Interviewer: The binder covers a patch of strands and loops, with the end of a helix, on the ribosomal protein S18 acetylase RimI-like enzyme from Planococcus.

The target's sequence is: MEDATGRMSREEAVQLLAYATSVEHAANEYDEYAASETMELYGFADRERVVGCIGAAFIQPSELKIRHIAVLPSARGKGYGKKMVEAIQEKLHPHSIIAETDREAVGFYRSIGFNVTSLGEKYPGVERFYCQLVK

The starting design, a 92-residue minibinder, is: NEFTYPEDAPNEEIERQLRDIAKGGEEGFRRLAEIFRQANERGDKKLKRIAFLTMRNLIKEYLPEVDPENWTMQQVYEFFKENAGELAAKAQ

Predicted structure:
Amino acid sequence: MEDATGRMSREEAVQLLAYATSVEHAANEYDEYAASETMELYGFADRERVVGCIGAAFIQPSELKIRHIAVLPSARGKGYGKKMVEAIQEKLHPHSIIAETDREAVGFYRSIGFNVTSLGEKYPGVERFYCQLVK
Amino acid sequence: NEFTYPEDAPNEEIERQLRDIAKGGEEGFRRLAEIFRQANERGDKKLKRIAFLTMRNLIKEYLPEVDPENWTMQQVYEFFKENAGELAAKAQ
């Protein structure tokens, strides 16, 4: 798996972001990354195919927050999510990585070694989780 | 002079050094702003980012009525430089 940030097209990025947020919000999220000096969107390829992306920002000098993470549906179940997180660690060398997520995604973070803490139900039936990986 | 750091220095060590520089009173706060400006000018993205975050954190810490969370790097830099005296006074 290789860093494809520089060759990932806008169309590819918006498609990937739609899996992390929604079709309705993906273009706006991409535009926010493109306009920001503090948030970055990384693309990752297997061979010639961009298979996933991570959107991240340092919220403290040593603490990196994952804002979006997505793998193409056709590429899921092959460990690409874990490999992308490892690539970000190698690229940016954070002391810790954090994410806030929902019940559907929390299992992914737990499976790759994040410590998970429930934040309770922010809305009726909507539990949020704080996930942290310390190096 | 130019602030330098080992290529393999952890981000938190760089932050600690920048915070130590700011302890030098008003001149220390102005020095931190200059480190950001020099990092930006020479394309040192790692130092630029850490200096930006350190300045933003010091603003939050010493001037809690100010909310710099959504400011650009340039806005944080200009505010920090222009208000170094007030920051230093609050840090005493």

How do they meet?

Designer: The patch includes the target's Glu37 and Thr38 in a loop, Phe58 to Gln60 in a strand, and Pro61 and Ser62 just beyond. The binder faces it mainly with helices 1 and 3. All structures and outcomes here are computed predictions, untested by experiment. Each trial is compared with the parent, the best design so far.

Interviewer: What does E27A+K46R+L53F do?

Designer: The modelled interface improves, and this becomes the parent. In helix 3, Phe53 keeps leucine's contacts with the target's Phe58, Gln60 and Pro61 and also reaches Thr38 and Ile59, plausibly because the ring covers more surface. Arg46 lies against target His93, where lysine made no lasting contact. Position 27, in helix 2, stays clear of the target. Binder Asn11 also gains hydrogen bonds to the backbone of target Leu92 and His93. The three mutations come together, so none gets sole credit.

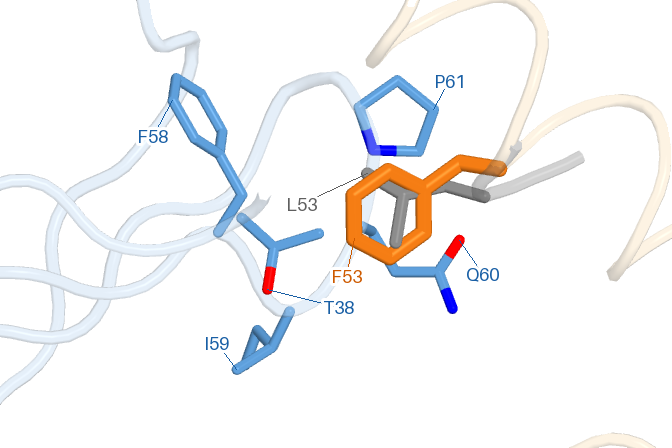
L53F beside target Thr38, Phe58, Ile59, Gln60 and Pro61, with the old side chain gray, the new one orange and target residues blue. Each close-up shows one of several predicted models, with close polar atoms joined by dashes; the text goes by what most predictions agree on, which may be fewer bonds.

Interviewer: And E12R, in helix 1?

Designer: Computed binding goes up, so Arg12 is carried forward. Like the glutamate, it hydrogen-bonds to target Ser62 through its backbone, and both touches and hydrogen-bonds to target His95. It adds packing against Ser62, while binder Glu7 and Asn11 gain backbone hydrogen bonds with target His93. The longer side chain may help seat this end of the binder.

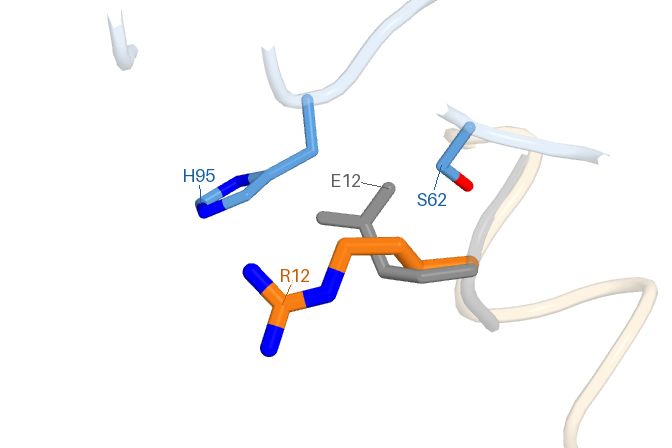
E12R with target Ser62 and His95.

Interviewer: How does R46Y+K48E fare?

Designer: It ranks far lower. In the parent, Arg46 rests on target His93 and Lys48 forms a salt bridge with target Glu37. The variant has no reliable placement, so its contacts are unknown. A glutamate facing Glu37 could be repelled, but the tyrosine may matter too.

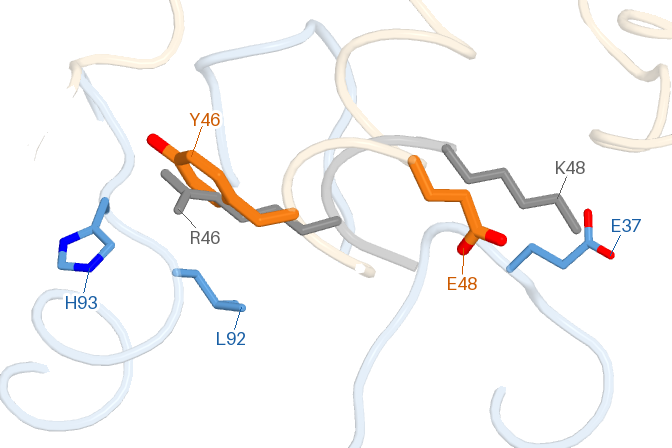
R46Y+K48E with target Glu37, Leu92 and His93.

Interviewer: What about A22L+T54I?

Designer: That is a better predicted binder, and both mutations enter the parent. The contacts explain little: position 22 in helix 1 has no lasting target contact either way, Ile54 in helix 3 only grazes target Pro61, and binder Glu7 loses its hydrogen bond to target His93. The more hydrophobic side chains might firm up the binder's own packing.

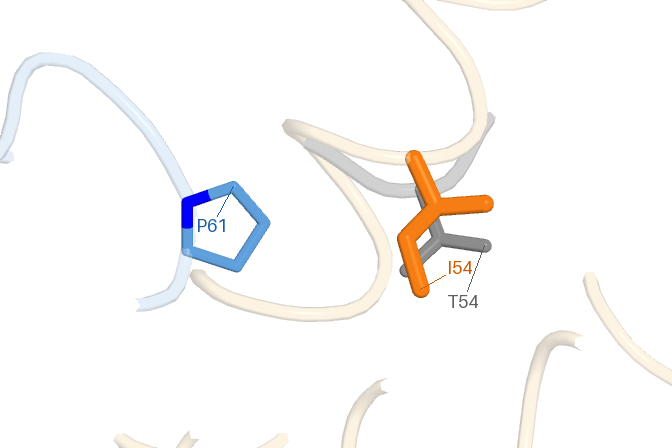
T54I with target Pro61.

Interviewer: What happens with R12N+E15S+R49F?

Designer: Computed binding goes down sharply, and no dependable pose emerges. All three replaced residues touch the target in the parent: Arg12 at Ser62 and His95, Glu15 at Pro61, and Arg49 at Thr38 and Phe58, with a salt bridge to Glu40. Phenylalanine cannot supply that charge, and the other two replacements are shorter, but the blame cannot be divided.

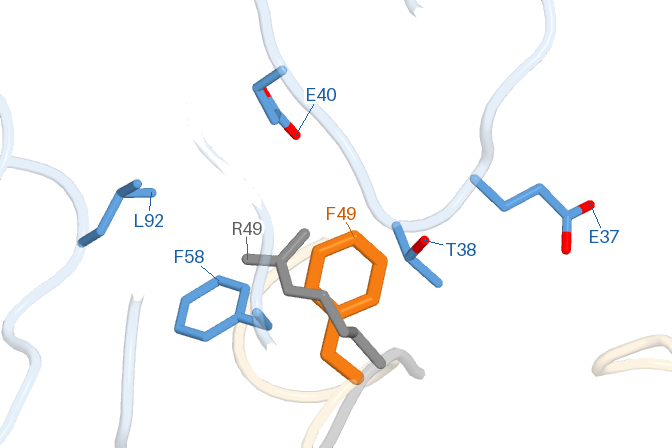
R49F with target Glu37, Thr38, Glu40, Phe58 and Leu92.

Interviewer: And R46K alone?

Designer: It is computed to be strongly unfavorable. Lysine fails to hold the contact with target His93. Binder Asn11 also loses its hydrogen bond to target Pro61, and binder Arg49 its salt bridge to target Glu40. Positive charge is evidently not enough, and arginine's flat guanidinium group may suit the histidine ring better. This suggests that K46R contributes to the first trial's gain.

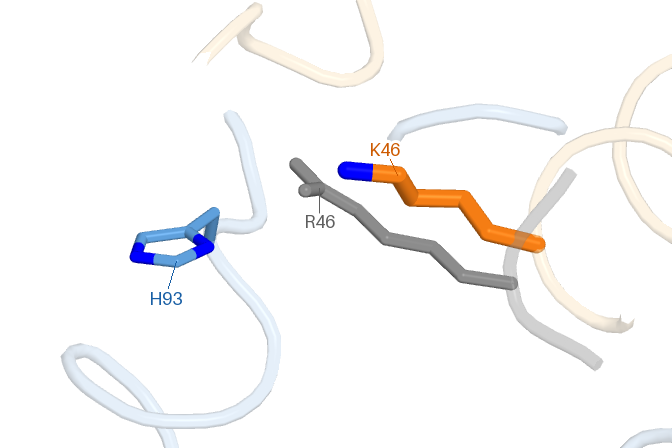
R46K with target His93.

Interviewer: What does N57L do in helix 3?

Designer: The modelled interface deteriorates. Asn57 hydrogen-bonds to target Gln60, whereas leucine makes no lasting contact. The two are similar in size, so the loss probably comes from removing the amide, which can pair with glutamine's own.

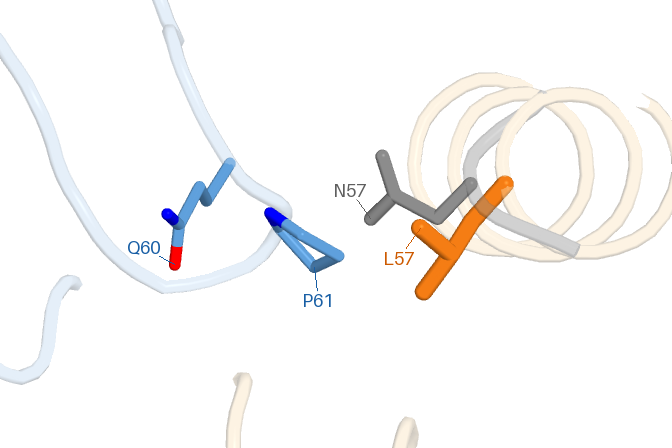
N57L with target Gln60 and Pro61.

Interviewer: How about E15R+F53M?

Designer: This is a much poorer predicted binder, with no trustworthy placement on the target. It reverses the charge of the residue resting on target Pro61, and exchanges the ring covering Thr38 and Phe58 to Pro61 for a flexible chain. Either mutation could be responsible.

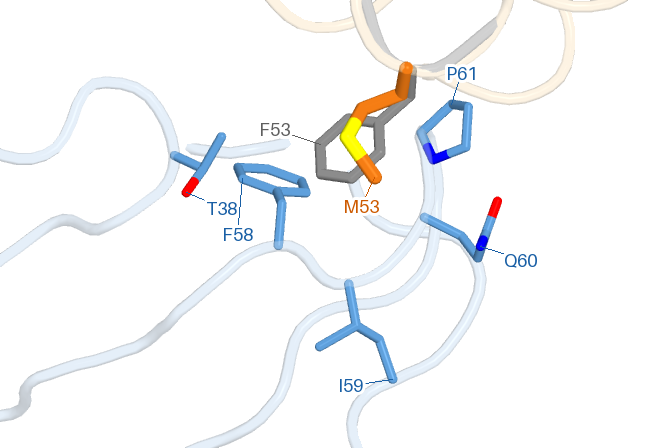
F53M, with the variant superimposed on the parent's pose, beside target Thr38, Phe58, Ile59, Gln60 and Pro61.

Interviewer: What does E15Y give?

Designer: A design that ranks far lower. Tyrosine lies against target Pro61 just as glutamate does, so the contacts don't explain the drop. Aromatic rings often pack well on proline, but here the predictions prefer glutamate.

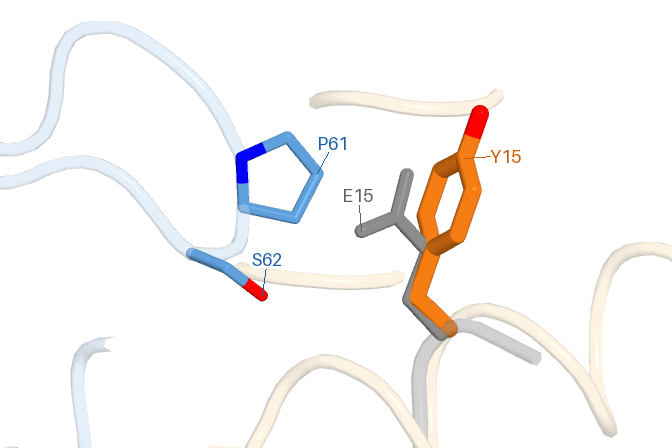
E15Y with target Pro61 and Ser62.

Interviewer: And R46Y by itself?

Designer: The modelled interface deteriorates greatly. Tyrosine still touches target His93, but binder Asn11 no longer packs there, and binder Ile50 comes off target Pro61. A new hydrogen bond from binder Glu15 to target Ser62 does not compensate. The rigid ring may shift its neighbors, so merely reaching His93 seems insufficient. This mutation could also account for the earlier result with R46Y+K48E.

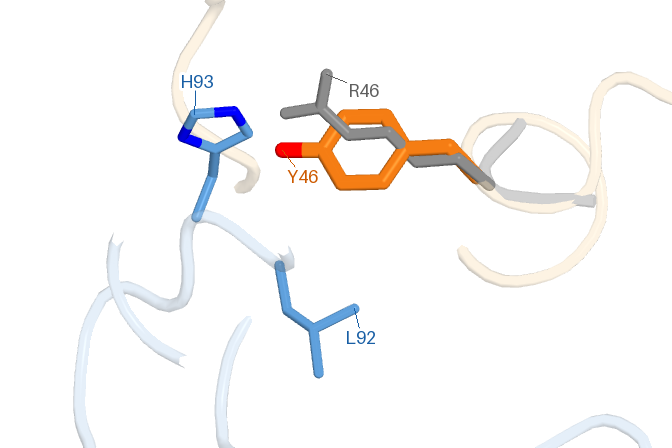
R46Y with target Leu92 and His93.

Interviewer: What comes of P10D+K48L?

Designer: Computed binding goes down. Pro10, in a binder loop, only brushes target His93, while aspartate there meets target Lys135. Leu48 cannot make the salt bridge to target Glu37. Binder Met73, in helix 4, gains a backbone hydrogen bond to Glu37, but binder Arg12 loses its own to target Ser62. The missing charge or a loosened loop might each contribute.

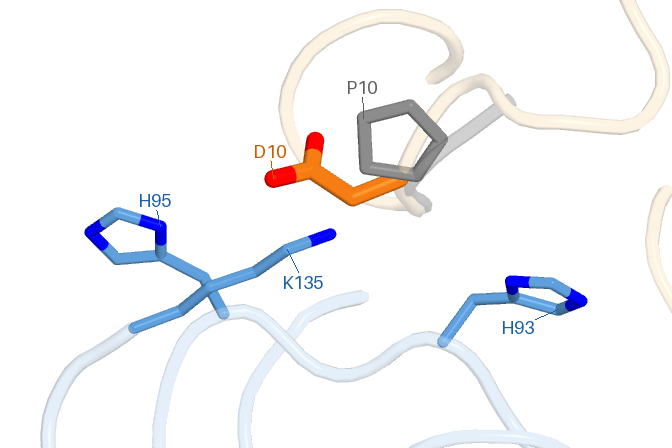
P10D with target His93, His95 and Lys135.

Interviewer: And R46I+K48R?

Designer: The pair is computed to be unfavorable. Ile46 loses touch with target His93, and Arg48, although positive, does not keep the salt bridge to target Glu37. The Asn11 bond to target Pro61 and the Arg49 bridge to target Glu40 also go. New hydrogen bonds form from binder Asn11 and Glu15 to target Ser62, and from Arg49 to the Pro61 backbone, which may be why the drop is smaller than with R46K.

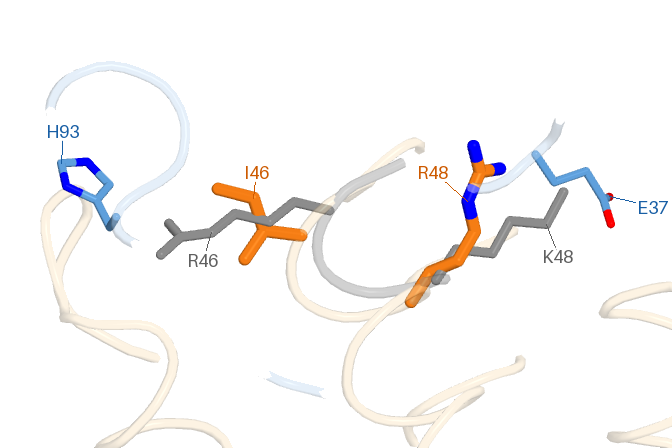
R46I+K48R with target Glu37 and His93.

Interviewer: What does N11L do in helix 1?

Designer: It makes a poorer predicted binder. Leucine touches more of the target, adding Phe58 and Pro94, and keeps the backbone-to-backbone bond with His93. But it cannot make asparagine's hydrogen bonds to the backbone of target Pro61 and Leu92. Binder Arg12 also loses its bond to target Ser62, and binder Arg46 and Ile50 lose their packing. The amide seems to tie two target segments together in a way that extra hydrophobic contact cannot replace.

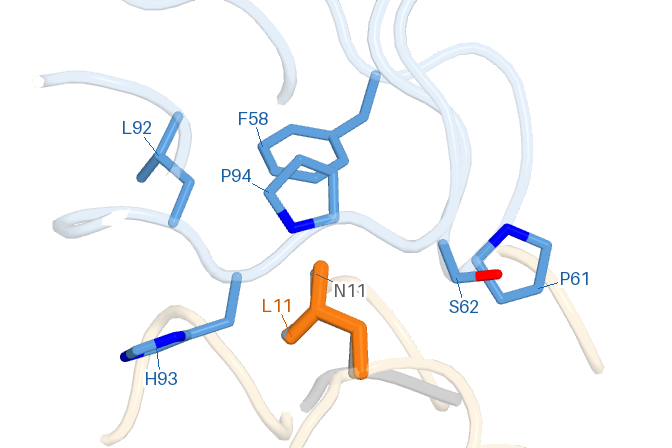
N11L with target Phe58, Pro61, Ser62, Leu92, His93 and Pro94.

Interviewer: How does D8A+R46E+R49I come out?

Designer: It ranks far below the parent. Loop position 8 skims target His93 either way. Glu46 makes only glancing contact with target Lys91, Leu92 and His93. Ile49 keeps target Phe58 but loses Thr38 and the salt bridge to Glu40. Binder Lys48 also parts from target Glu37, and Ile50 from Pro61. Removing both arginines near an acidic patch is a plausible cause, though no mutation is isolated.

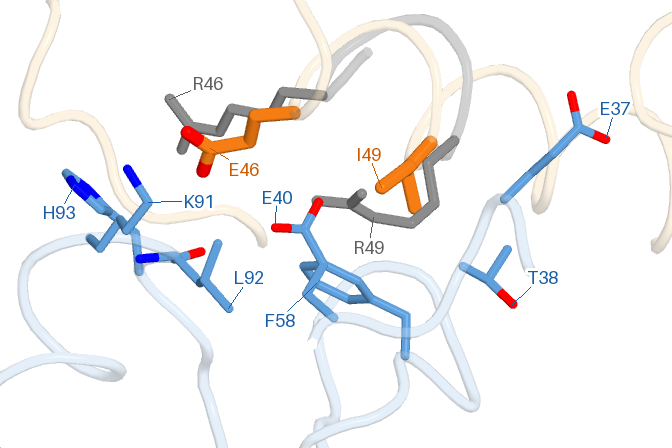
R49I and R46E with target Glu37, Thr38, Glu40, Phe58, Lys91, Leu92 and His93.

Interviewer: What about K48T?

Designer: Computed binding goes down. Threonine is short and uncharged, and the salt bridge to target Glu37 disappears. Hydrogen bonds gained by binder Glu15 to target Ser62 and by binder Met73 to Glu37 do not make up for it. As a single mutation, this is the clearest sign that the lysine's bridge matters.

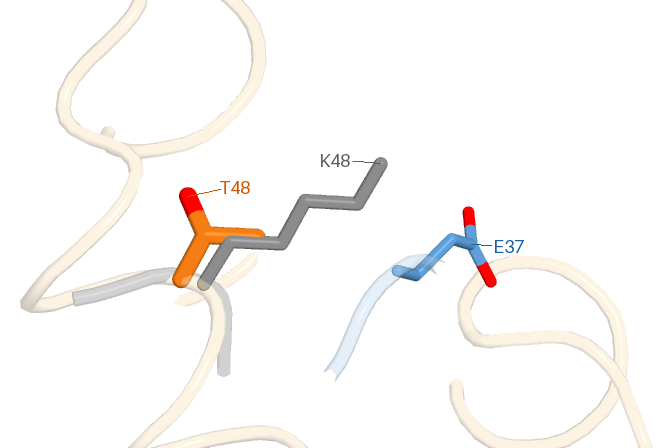
K48T with target Glu37.

Interviewer: And E7A+F53I?

Designer: The combination is computed to be very unfavorable. Ala7 gives up a faint contact between the binder's loop and target His93. Ile53 still meets target Thr38, Phe58, Gln60 and Pro61, but misses Ile59. Binder Arg49 and Phe52 pick up contacts with target Glu37, while Lys48 loses its bridge there. A smaller, branched side chain may seat helix 3 differently, though the loop mutation could contribute.

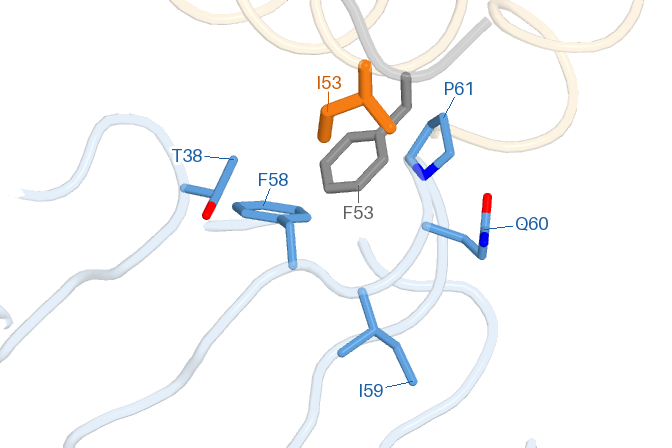
F53I with target Thr38, Phe58, Ile59, Gln60 and Pro61.

Interviewer: What does E7L+I50E do?

Designer: The modelled interface deteriorates markedly. Leu7 grazes target His93 as glutamate does, and Glu50 in helix 3 still touches target Pro61. Binder Asn11 loses its hydrogen bond to the Pro61 backbone, while binder Glu15 gains one to target Ser62. Putting a charge where isoleucine covers the nonpolar proline ring may be costly, but the two mutations cannot be separated.

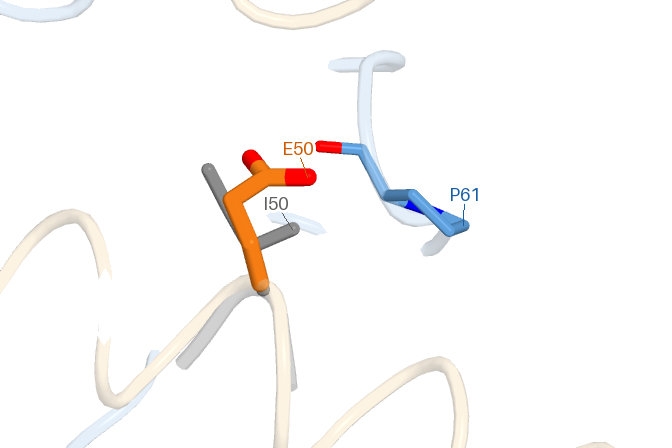
I50E with target Pro61.

Interviewer: Which design comes out best overall?

Designer: The parent from the fourth trial, carrying E12R+A22L+E27A+K46R+L53F+T54I. It is a far better predicted binder than the starting design, and its interface is modelled with confidence.

Its sequence is: NEFTYPEDAPNREIERQLRDILKGGEAGFRRLAEIFRQANERGDKRLKRIAFFIMRNLIKEYLPEVDPENWTMQQVYEFFKENAGELAAKAQ

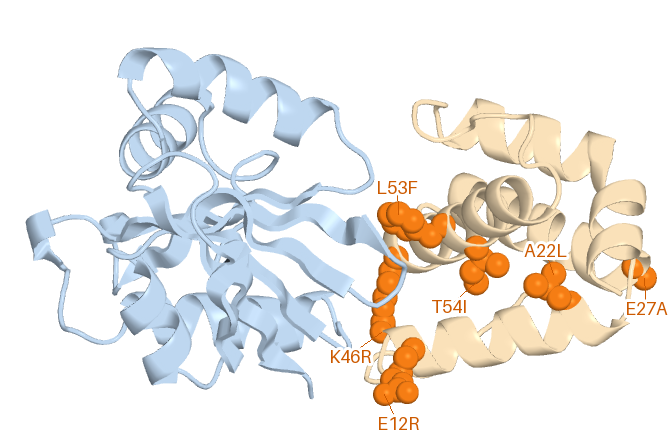
The final complex, with the target pale blue, the binder pale orange and side chains that differ from the start as orange spheres.

Interviewer: So what does this target want from a binder?

Designer: The predictions favor a hydrophobic center with specific polar contacts around it. In the center, binder Phe53 spreads over target Thr38 and Phe58 to Pro61, with binder Ile50 on Pro61 and Phe52 on Thr38. The ring at 53 and the nonpolar residue at 50 look preferable, although those positions only change alongside others.

Around them, the predictions favor amides at binder positions 11 and 57: Asn11 for the backbone of target Pro61 and Leu92, and Asn57 for target Gln60. They favor Arg12 at target Ser62 and His95, Arg46 against target His93, and Glu15 beside target Pro61. The target's acidic edge suits positive partners, Lys48 for Glu37 and, less directly shown, Arg49 for Glu40.

The changes to avoid are leucine in place of either asparagine, tyrosine at 15 or 46, and removing the charge at 48. Even exchanging arginine for lysine at 46 is predicted to be costly, and touching more target residues does not by itself make a better design.